Mutating a nanobody against an SCP2 domain-containing protein

The surface this nanobody covers is made mostly of loops, with parts of strands and a helix alongside, and it mixes acidic side chains with small nonpolar ones. It belongs to the target, an SCP2 domain-containing protein from unclassified Oceanospirillaceae.

Target sequence: MLDLEDLFQQMQQRFNAQAAENIEAVFQYNLSDQQAFSCEIKDASCSFKSGVHAAPDIVLTLSSDLIVEIIAGQADAMPAFMEGSIVAEGDLTLAPALASLFANANE

Starting binder sequence: EVQLQASGGGLVQPGGSLRLSCAASGITIDFYRMSWYRQAPGKQREVVATIFSSGTTYYQDSVEGRFTISRDMAKNTVYLQMNSLKPEDTAVYFCNARRWALGREDYWGQGTQVTVSS

Predicted starting complex, target first:
């Protein structure tokens, strides 16, 4: 069971503001087994909101287990995308940036 | 030159309907994320609805179920069907075209006024 408030806190803790300096975009996360959420990146900050954003720049569909593993550094987003475990639509050039945006604190 | 020409606004009573049109030239809308935004006096511009090149649609919570974004690729035109209009829908409505590519393209049209009052 995924607690979205806890997930937002973990993602906020791992957020790399330096990597986000020149990014202004909305990442929509559609979780296959739970409520969706969005992450808006602006002014080297991230903010999270449950639900579906009306103008996402990129939409990612994946399981809640997979997003937890990726945020924890236990799985890599790119192999998951290549094998179809993450489906993406929209501005696909934003997908590689996720690794640098949320991969910081333990490495 | 890219132009997005929005039209179809007007004065309507609460509960009424309007259909906005955004005719595009200089681009082919099939390849763009198309959106409608609105701006009420004294407020910041806000997104209303989006249709991706795939045809997938997204809506602001306050309009979902009442507004429908659609497109006619033969006429290179995006529409916003607005039903059950409320006074709080009063705003200037703008259409927007954005495409992901190596260079980000972001185009805005002139707005069309929608006024909902009794």
């Amino acid at each position: 069971m995924l607690d979205l408030e806890d997930l937002f806190q973990q993602m906020q803790q791992r957020f790399n503001a330096q990597a986000a300096e020149n990014i202004e975009a909305v990442f929509q996360y559609n979780l296959s087994d739970q409520q969706a959420f969005s992450c808006e990146i602006k002014d080297a900050s991230c903010s999270f909101k449950s639900g579906v954003h009306a103008a996402p720049d990129i939409v990612l569909t994946l399981s809640s287990d997979l997003i937890v593993e990726i945020i924890a550094g236990q799985a890599d987003a790119m192999p998951a995308f290549m094998e179809g475990s993450i489906v993406a639509e929209g501005d696909l050039t934003l997908a590689p940036a996720l690794a640098s945006l949320f991969a910081n604190a333990n490495e | 030159e890219v132009q997005l020409q929005a039209s179809g606004g007007g004065l309507v009573q609460p509960g009424g309907s309007l259909r906005l049109s955004c005719a595009a030239s200089g681009i082919t809308i099939d390849f763009y994320r198309m959106s409608w935004y609105r701006q009420a006096p004294g407020k910041q511009r806000e997104v209303v609805a989006t249709i991706f090149s795939s045809g997938t649609t997204y809506y602001q919570d306050s309009v979902e179920g009442r507004f429908t974004i659609s497109r006619d690729m033969a006429k290179n035109t995006v529409y916003l069907q607005m039903n059950s209009l409320k006074p709080e829908d009063t705003a200037v409505y703008f259409c927007n075209a954005r495409r992901w590519a190596l260079g980000r393209e972001d185009y805005w049209g002139q707005g069309t006024q929608v006024t909902v009052s009794s």

All structures and outcomes here are computed predictions, not measurements. Residues are numbered sequentially along each chain, without an antibody numbering scheme. Each mutant is made from the best design so far and compared with it.

Does Trp100Ile, in the binder's CDR3 loop, compromise recognition of the target? No, predicted recognition improves. The starting design has no reliable placement on the target, whereas the mutant docks with Ile100 against the target's Asp57, Asp91 and Leu94, its backbone hydrogen-bonded to Asp91. A compact hydrophobic side chain may fit where the bulky indole does not. Ile100 is carried forward.

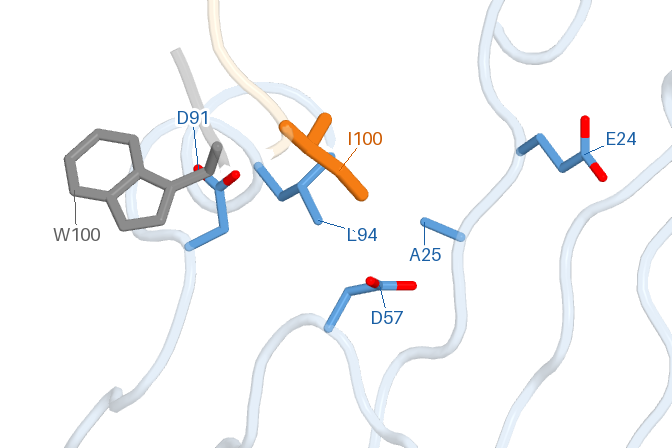
Trp100Ile near target Asp57, Asp91 and Leu94, with the old binder laid onto the new pose, the old side chain gray, the new one orange and target residues blue. The close-ups each come from a single predicted structure, whose polar contacts are dashed; a bond that most other predictions lack is treated as absent in the text.

Is the Tyr58His mutant, in CDR2, an improvement over the best design so far? No, it is predicted to be a large step backward. The binder's Tyr58 lies against a nonpolar patch formed by the target's Val52, Ala54, Pro56 and Val59. With histidine the binder has no convincing placement, perhaps because the more polar ring suits that patch poorly.

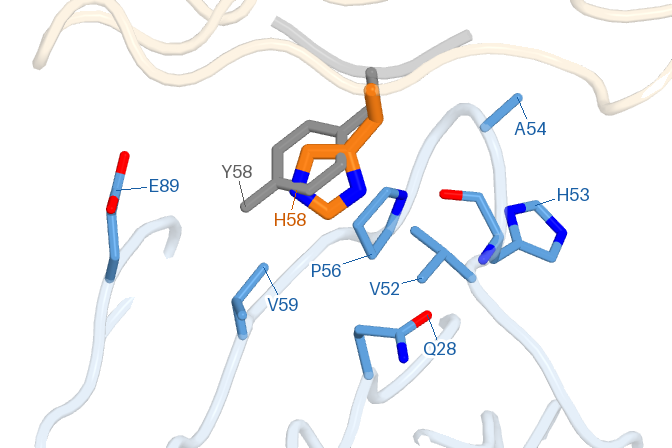
Tyr58His with target Val52, Ala54, Pro56 and Val59.

What is the expected binding outcome of Ser54Tyr, also in CDR2? Probably much diminished binding. The binder's Ser54 hydrogen-bonds to Glu89 on a target strand, and with tyrosine the docking becomes uncertain. Tyrosine also has a hydroxyl, but carries it on a large ring that may not fit here.

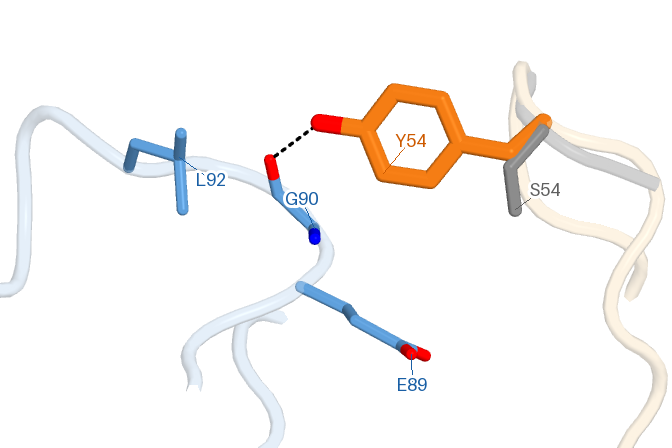
Ser54Tyr with target Glu89, Gly90 and Leu92.

Is Tyr58Ile likely to harm binding? No, it is predicted to be neutral. Isoleucine still touches the target's Ala54 and Pro56 but gives up Val52 and Val59, and the binder's Phe52 loses contact with target Glu89. Nonpolar cover over part of the patch appears sufficient, even without a ring. With no clear gain, Tyr58 stays.

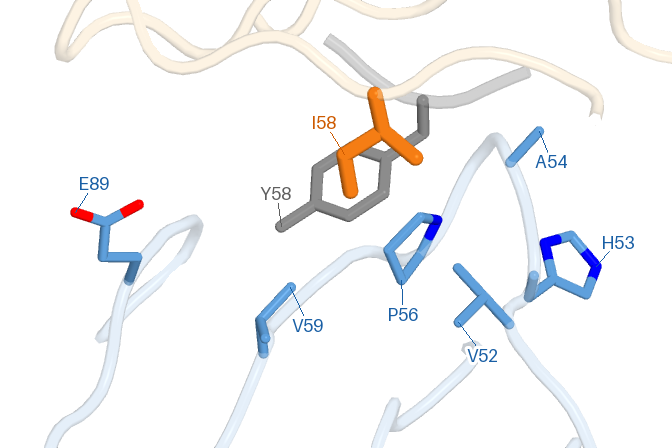
Tyr58Ile with target Val52, Ala54, Pro56 and Val59.

True or false: the Arg33Thr mutant, in CDR1, binds less tightly than the best design so far? True, it is predicted to bind far less tightly. The binder's Arg33 forms a salt bridge with the target's Asp57 and a hydrogen bond to the backbone of its Ala55. Threonine lacks the charge and the reach, which may be why no dependable complex emerges.

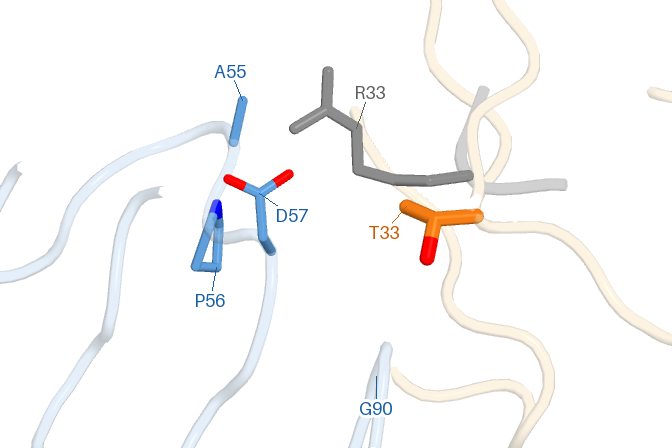
Arg33Thr with target Ala55, Pro56 and Asp57.

Does Ser54Asn compromise recognition of the target? Yes, predicted recognition is severely compromised. Asparagine could in principle replace serine's hydrogen bond to target Glu89, yet the mutant cannot be placed reliably. The size and geometry of the donor seem to matter along with its polarity.

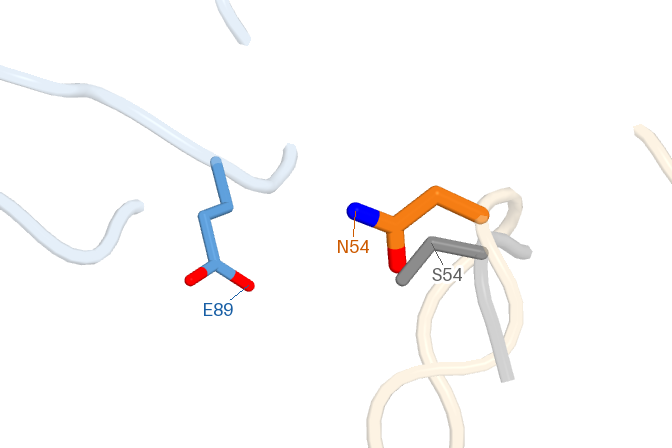
Ser54Asn beside target Glu89.

Does Thr56Asp, in CDR2, improve on the best design so far? No, it is a step backward in predicted binding. The binder's Thr56 also hydrogen-bonds to target Glu89, and with aspartate the binding arrangement is uncertain. Replacing a hydroxyl with a carboxylate probably sets like charges against each other.

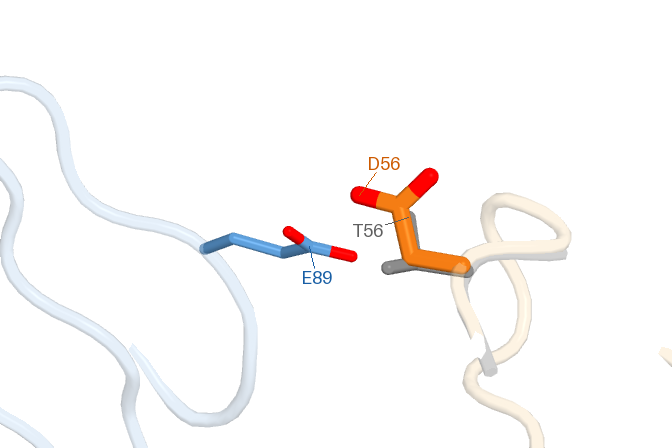
Thr56Asp beside target Glu89.

What is expected of Arg99Gly, in CDR3? Binding is probably unchanged in the model. The binder's Arg99 only grazes target Asp91, and glycine makes no lasting contact. Elsewhere, the binder's Arg98 and Ile100 lose hydrogen bonds to target Glu24 and Asp91 respectively, and Ile100 leaves target Asp57. In possible compensation, binder Arg33 bonds to the backbone of target Pro56, while binder Arg104 forms a salt bridge with Asp57 and touches Asp91. The mutation is not kept.

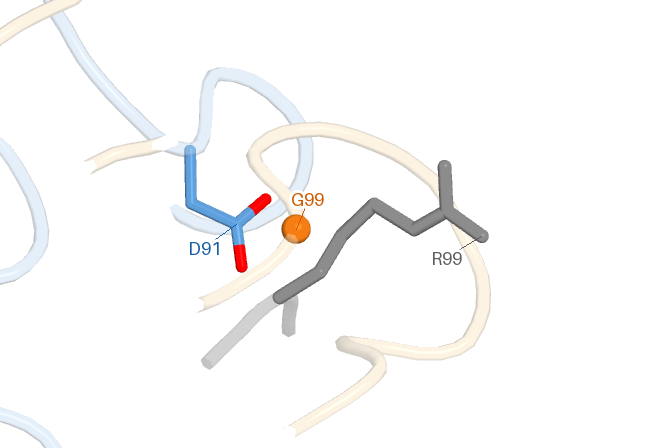
Arg99Gly near target Asp91.

Is Tyr58Arg likely to be harmful to binding? Yes, it is predicted to be very harmful. The binder no longer settles into a credible position. Arginine is long, but its charged tip is presumably a poor partner for the target's valine, alanine and proline side chains that tyrosine covers.

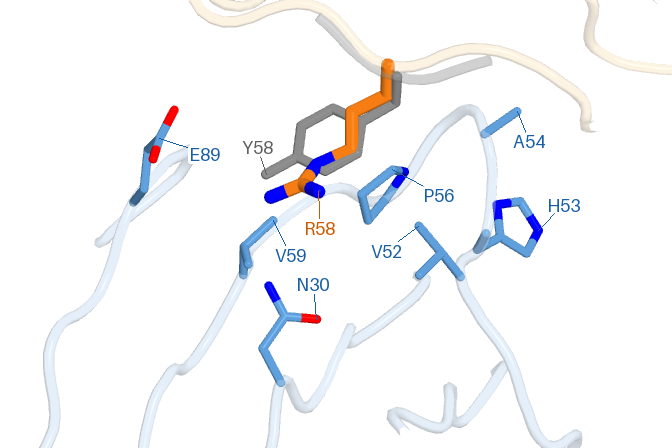
Tyr58Arg with target Val52, Ala54, Pro56 and Val59.

True or false: Arg33Gly loosens the binder's hold? True, computed binding is far weaker, and the docking is unreliable. Glycine has no side chain to reach the target's Asp57 or Ala55, and it may also make CDR1 more flexible.

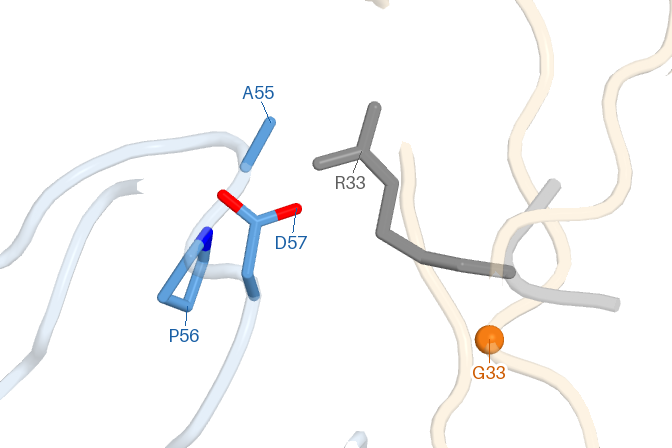
Arg33Gly with target Ala55, Pro56 and Asp57.

Does Phe52Leu, in CDR2, compromise recognition? No, predicted recognition improves greatly. The binder's Phe52 rests against the target's Pro56, Val59, Glu89 and Gly90, while leucine keeps only Glu89. Those lost contacts do not explain the gain, though a smaller hydrophobic side chain might let its neighbours seat better. Leu52 joins Ile100 in the best design so far.

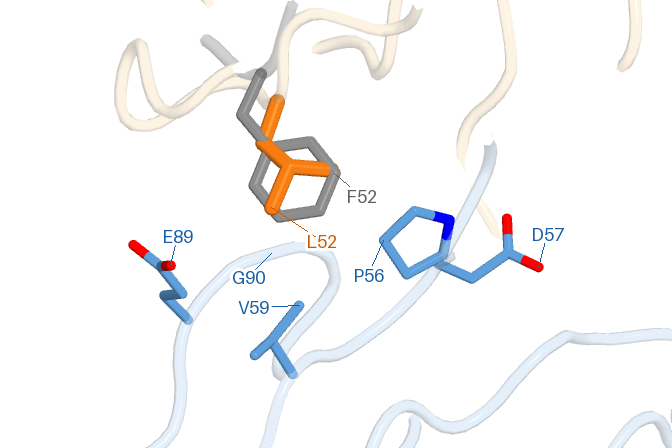
Phe52Leu with target Pro56, Val59, Glu89 and Gly90.

Is the Arg33Ser mutant an improvement over this new design? No, it is predicted to be a step backward. Here the binder's Arg33 leans on target Ala55, bonds to its backbone and pairs with target Asp57. Serine makes no persistent contact, again suggesting a need for length and positive charge.

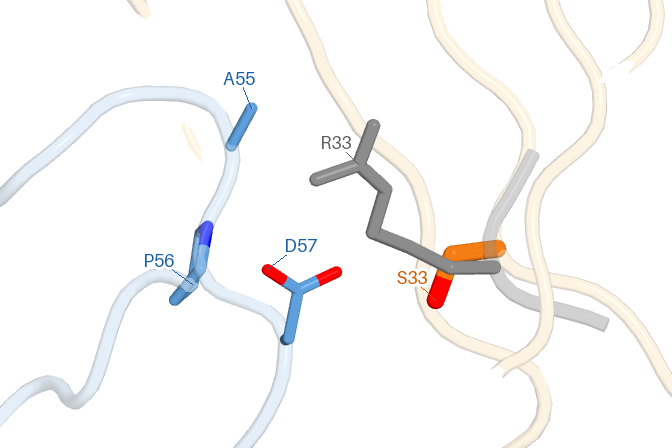
Arg33Ser with target Ala55, Pro56 and Asp57.

What is the expected binding outcome of Thr28Asp, in CDR1? Probably unchanged binding. Neither threonine nor aspartate engages the target consistently, so the added charge seems too distant to matter. The binder keeps Thr28.

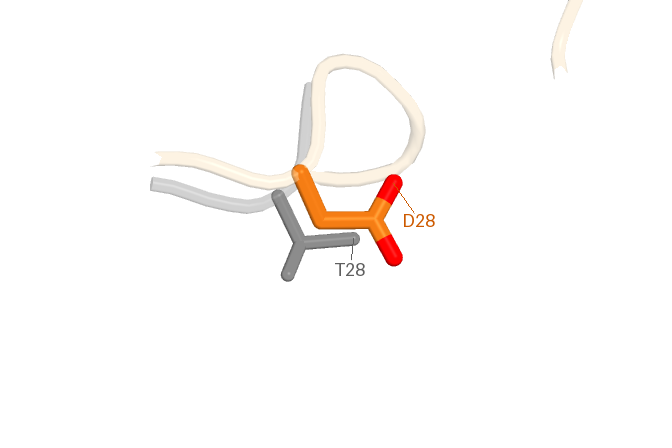
Thr28Asp, with no target residue close enough to draw.

Is Leu102Tyr, in CDR3, likely to harm binding? No, the prediction is neutral. Although this position is in the same loop as the binder's Ile100, neither side chain stays in contact with the target. Leu102 remains.

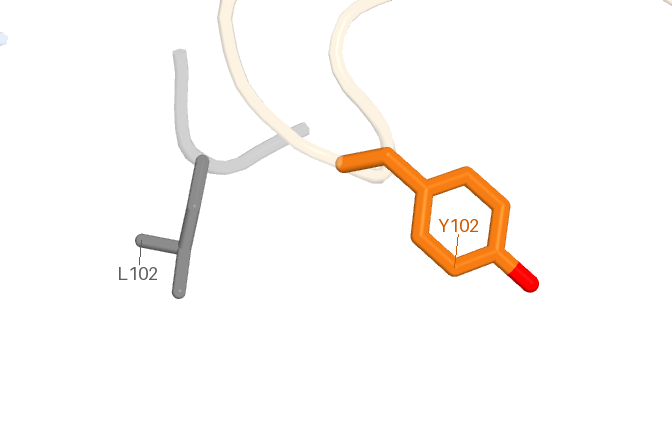
Leu102Tyr, with the old binder laid onto the new pose and no target residue near enough to show.

True or false: the Tyr58Lys mutant binds less tightly than the best design so far? True, and by a wide predicted margin. Tyrosine still covers the target's Val52, Ala54, Pro56 and Val59, while lysine leaves the binder without a trustworthy placement. Together with histidine, arginine and the tolerated isoleucine, this points to a need for hydrophobic surface here.

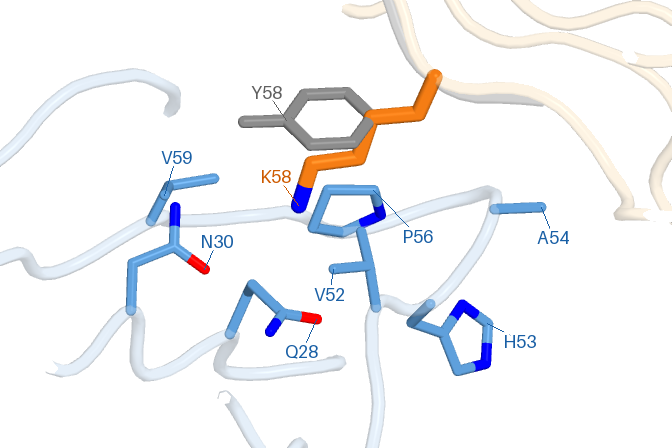
Tyr58Lys laid onto the earlier design's pose, with target Val52, Ala54, Pro56 and Val59.

Does Leu52Asn compromise recognition? Yes, modelled recognition suffers badly. The binder's Leu52 sits against target Glu89, which asparagine merely brushes. The side chains are broadly similar in shape, so the loss of nonpolar packing is the likely cause.

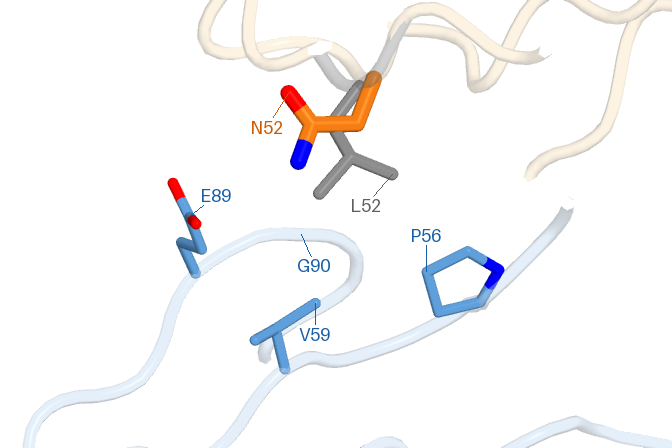
Leu52Asn with target Pro56, Val59, Glu89 and Gly90.

Is Ser54Ile an improvement for binding? No, it is a predicted setback. In this design the binder's Ser54 only skims target Glu89, as does isoleucine, and binder Tyr58 even gains a hydrogen bond to Glu89 in the mutant. The contacts leave the result unexplained, but every replacement tried for this serine is larger and fares worse.

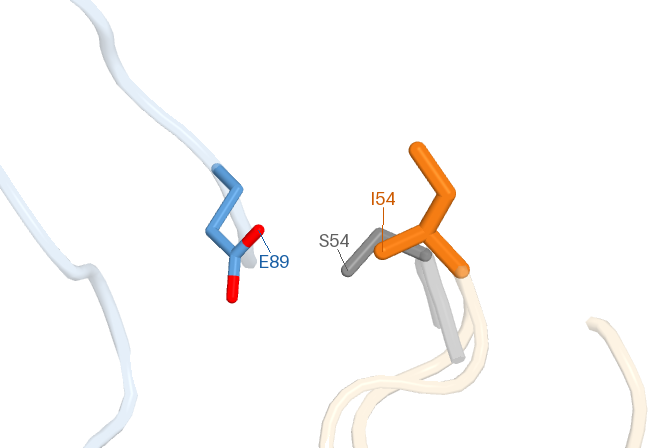
Ser54Ile beside target Glu89.

What is the expected outcome of Ile29Phe, in CDR1? Binding is predicted to improve. Neither residue has a lasting contact with the target, but CDR3 engages differently. The binder's Arg104 gains a salt bridge with target Asp91, a hydrogen bond to Thr93 and packing against Leu94, the latter residues lying in a target helix. Meanwhile binder Arg98 and Ile100 lose their packing against target Asp57, and Ile100 loses its backbone bond to Asp91. The benefit is presumably indirect, through how the loops sit together. Phe29 is carried forward.

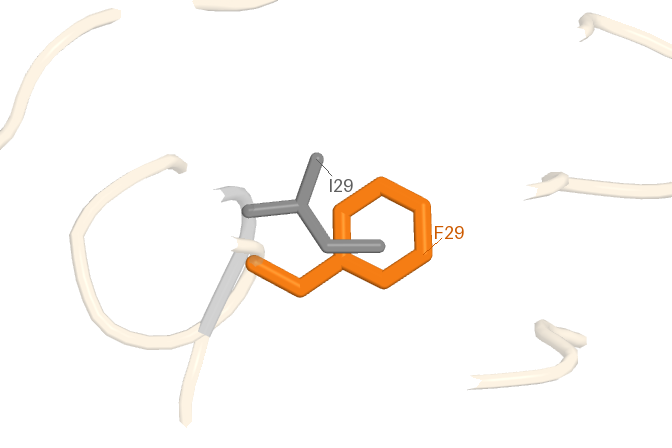
Ile29Phe, with no target residue close enough to draw.

Is Arg98Tyr, in CDR3, likely to be harmful to binding? Yes, the predicted harm is large. Tyrosine keeps arginine's hydrogen bond to the backbone of target Glu24, but only rests against target Asp57, where arginine forms a salt bridge. The binder's Arg104 trades its bonds to target Asp91 and Thr93 for a salt bridge with Glu24, and binder Ile100 shifts from Asp91 to target Ile23 and Leu94. The new contacts apparently cannot make up for those lost, so Arg98 stays.

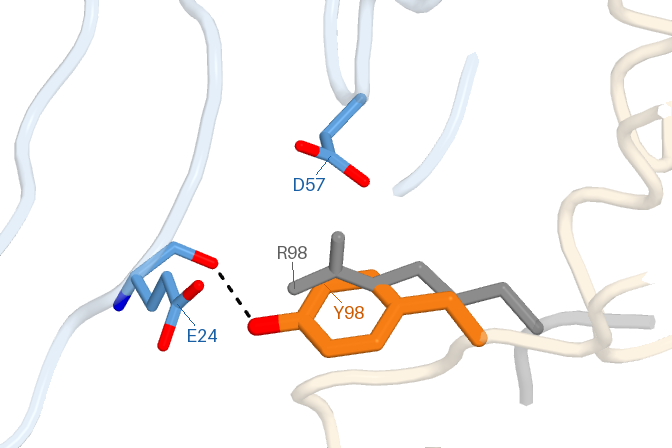
Arg98Tyr with target Glu24 and Asp57.

The best design overall is Ile29Phe/Phe52Leu/Trp100Ile. It has a confidently modelled interface and is predicted to bind far better than the starting design.

Final binder sequence: EVQLQASGGGLVQPGGSLRLSCAASGITFDFYRMSWYRQAPGKQREVVATILSSGTTYYQDSVEGRFTISRDMAKNTVYLQMNSLKPEDTAVYFCNARRIALGREDYWGQGTQVTVSS

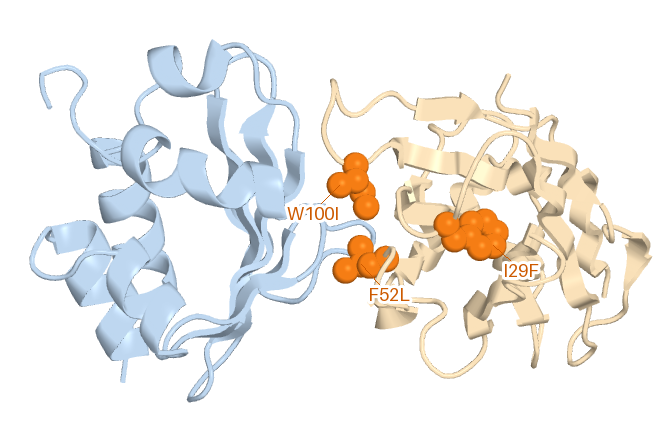
The whole final complex, with the target pale blue, the binder pale orange and the Ile29Phe/Phe52Leu/Trp100Ile side chains as orange spheres.

What, then, does this target want from a binder? The predictions favor arginines facing its acidic loop residues, with binder Arg33 and Arg98 on target Asp57, and binder Arg104 on target Asp91. Around target Glu89 they favor the small hydroxyl side chains of binder Ser54 and Thr56, with leucine at 52. The target's Val52, Ala54, Pro56 and Val59 patch calls for hydrophobic surface at binder position 58, where tyrosine and isoleucine do about equally well. Isoleucine is preferred to tryptophan at binder position 100, and phenylalanine at 29 seems to help from outside the interface. The binder's Val47 and Thr50 also meet the target's Ala54 and Ala55 loop, and binder Ala101 meets target Asp91 and Thr93, though these binder positions, like 104, are untested by mutation.

The predictions argue against removing the arginine at binder position 33 or 98, enlarging 54, placing an acid at 56, making 52 polar, or putting histidine or a positive charge at 58.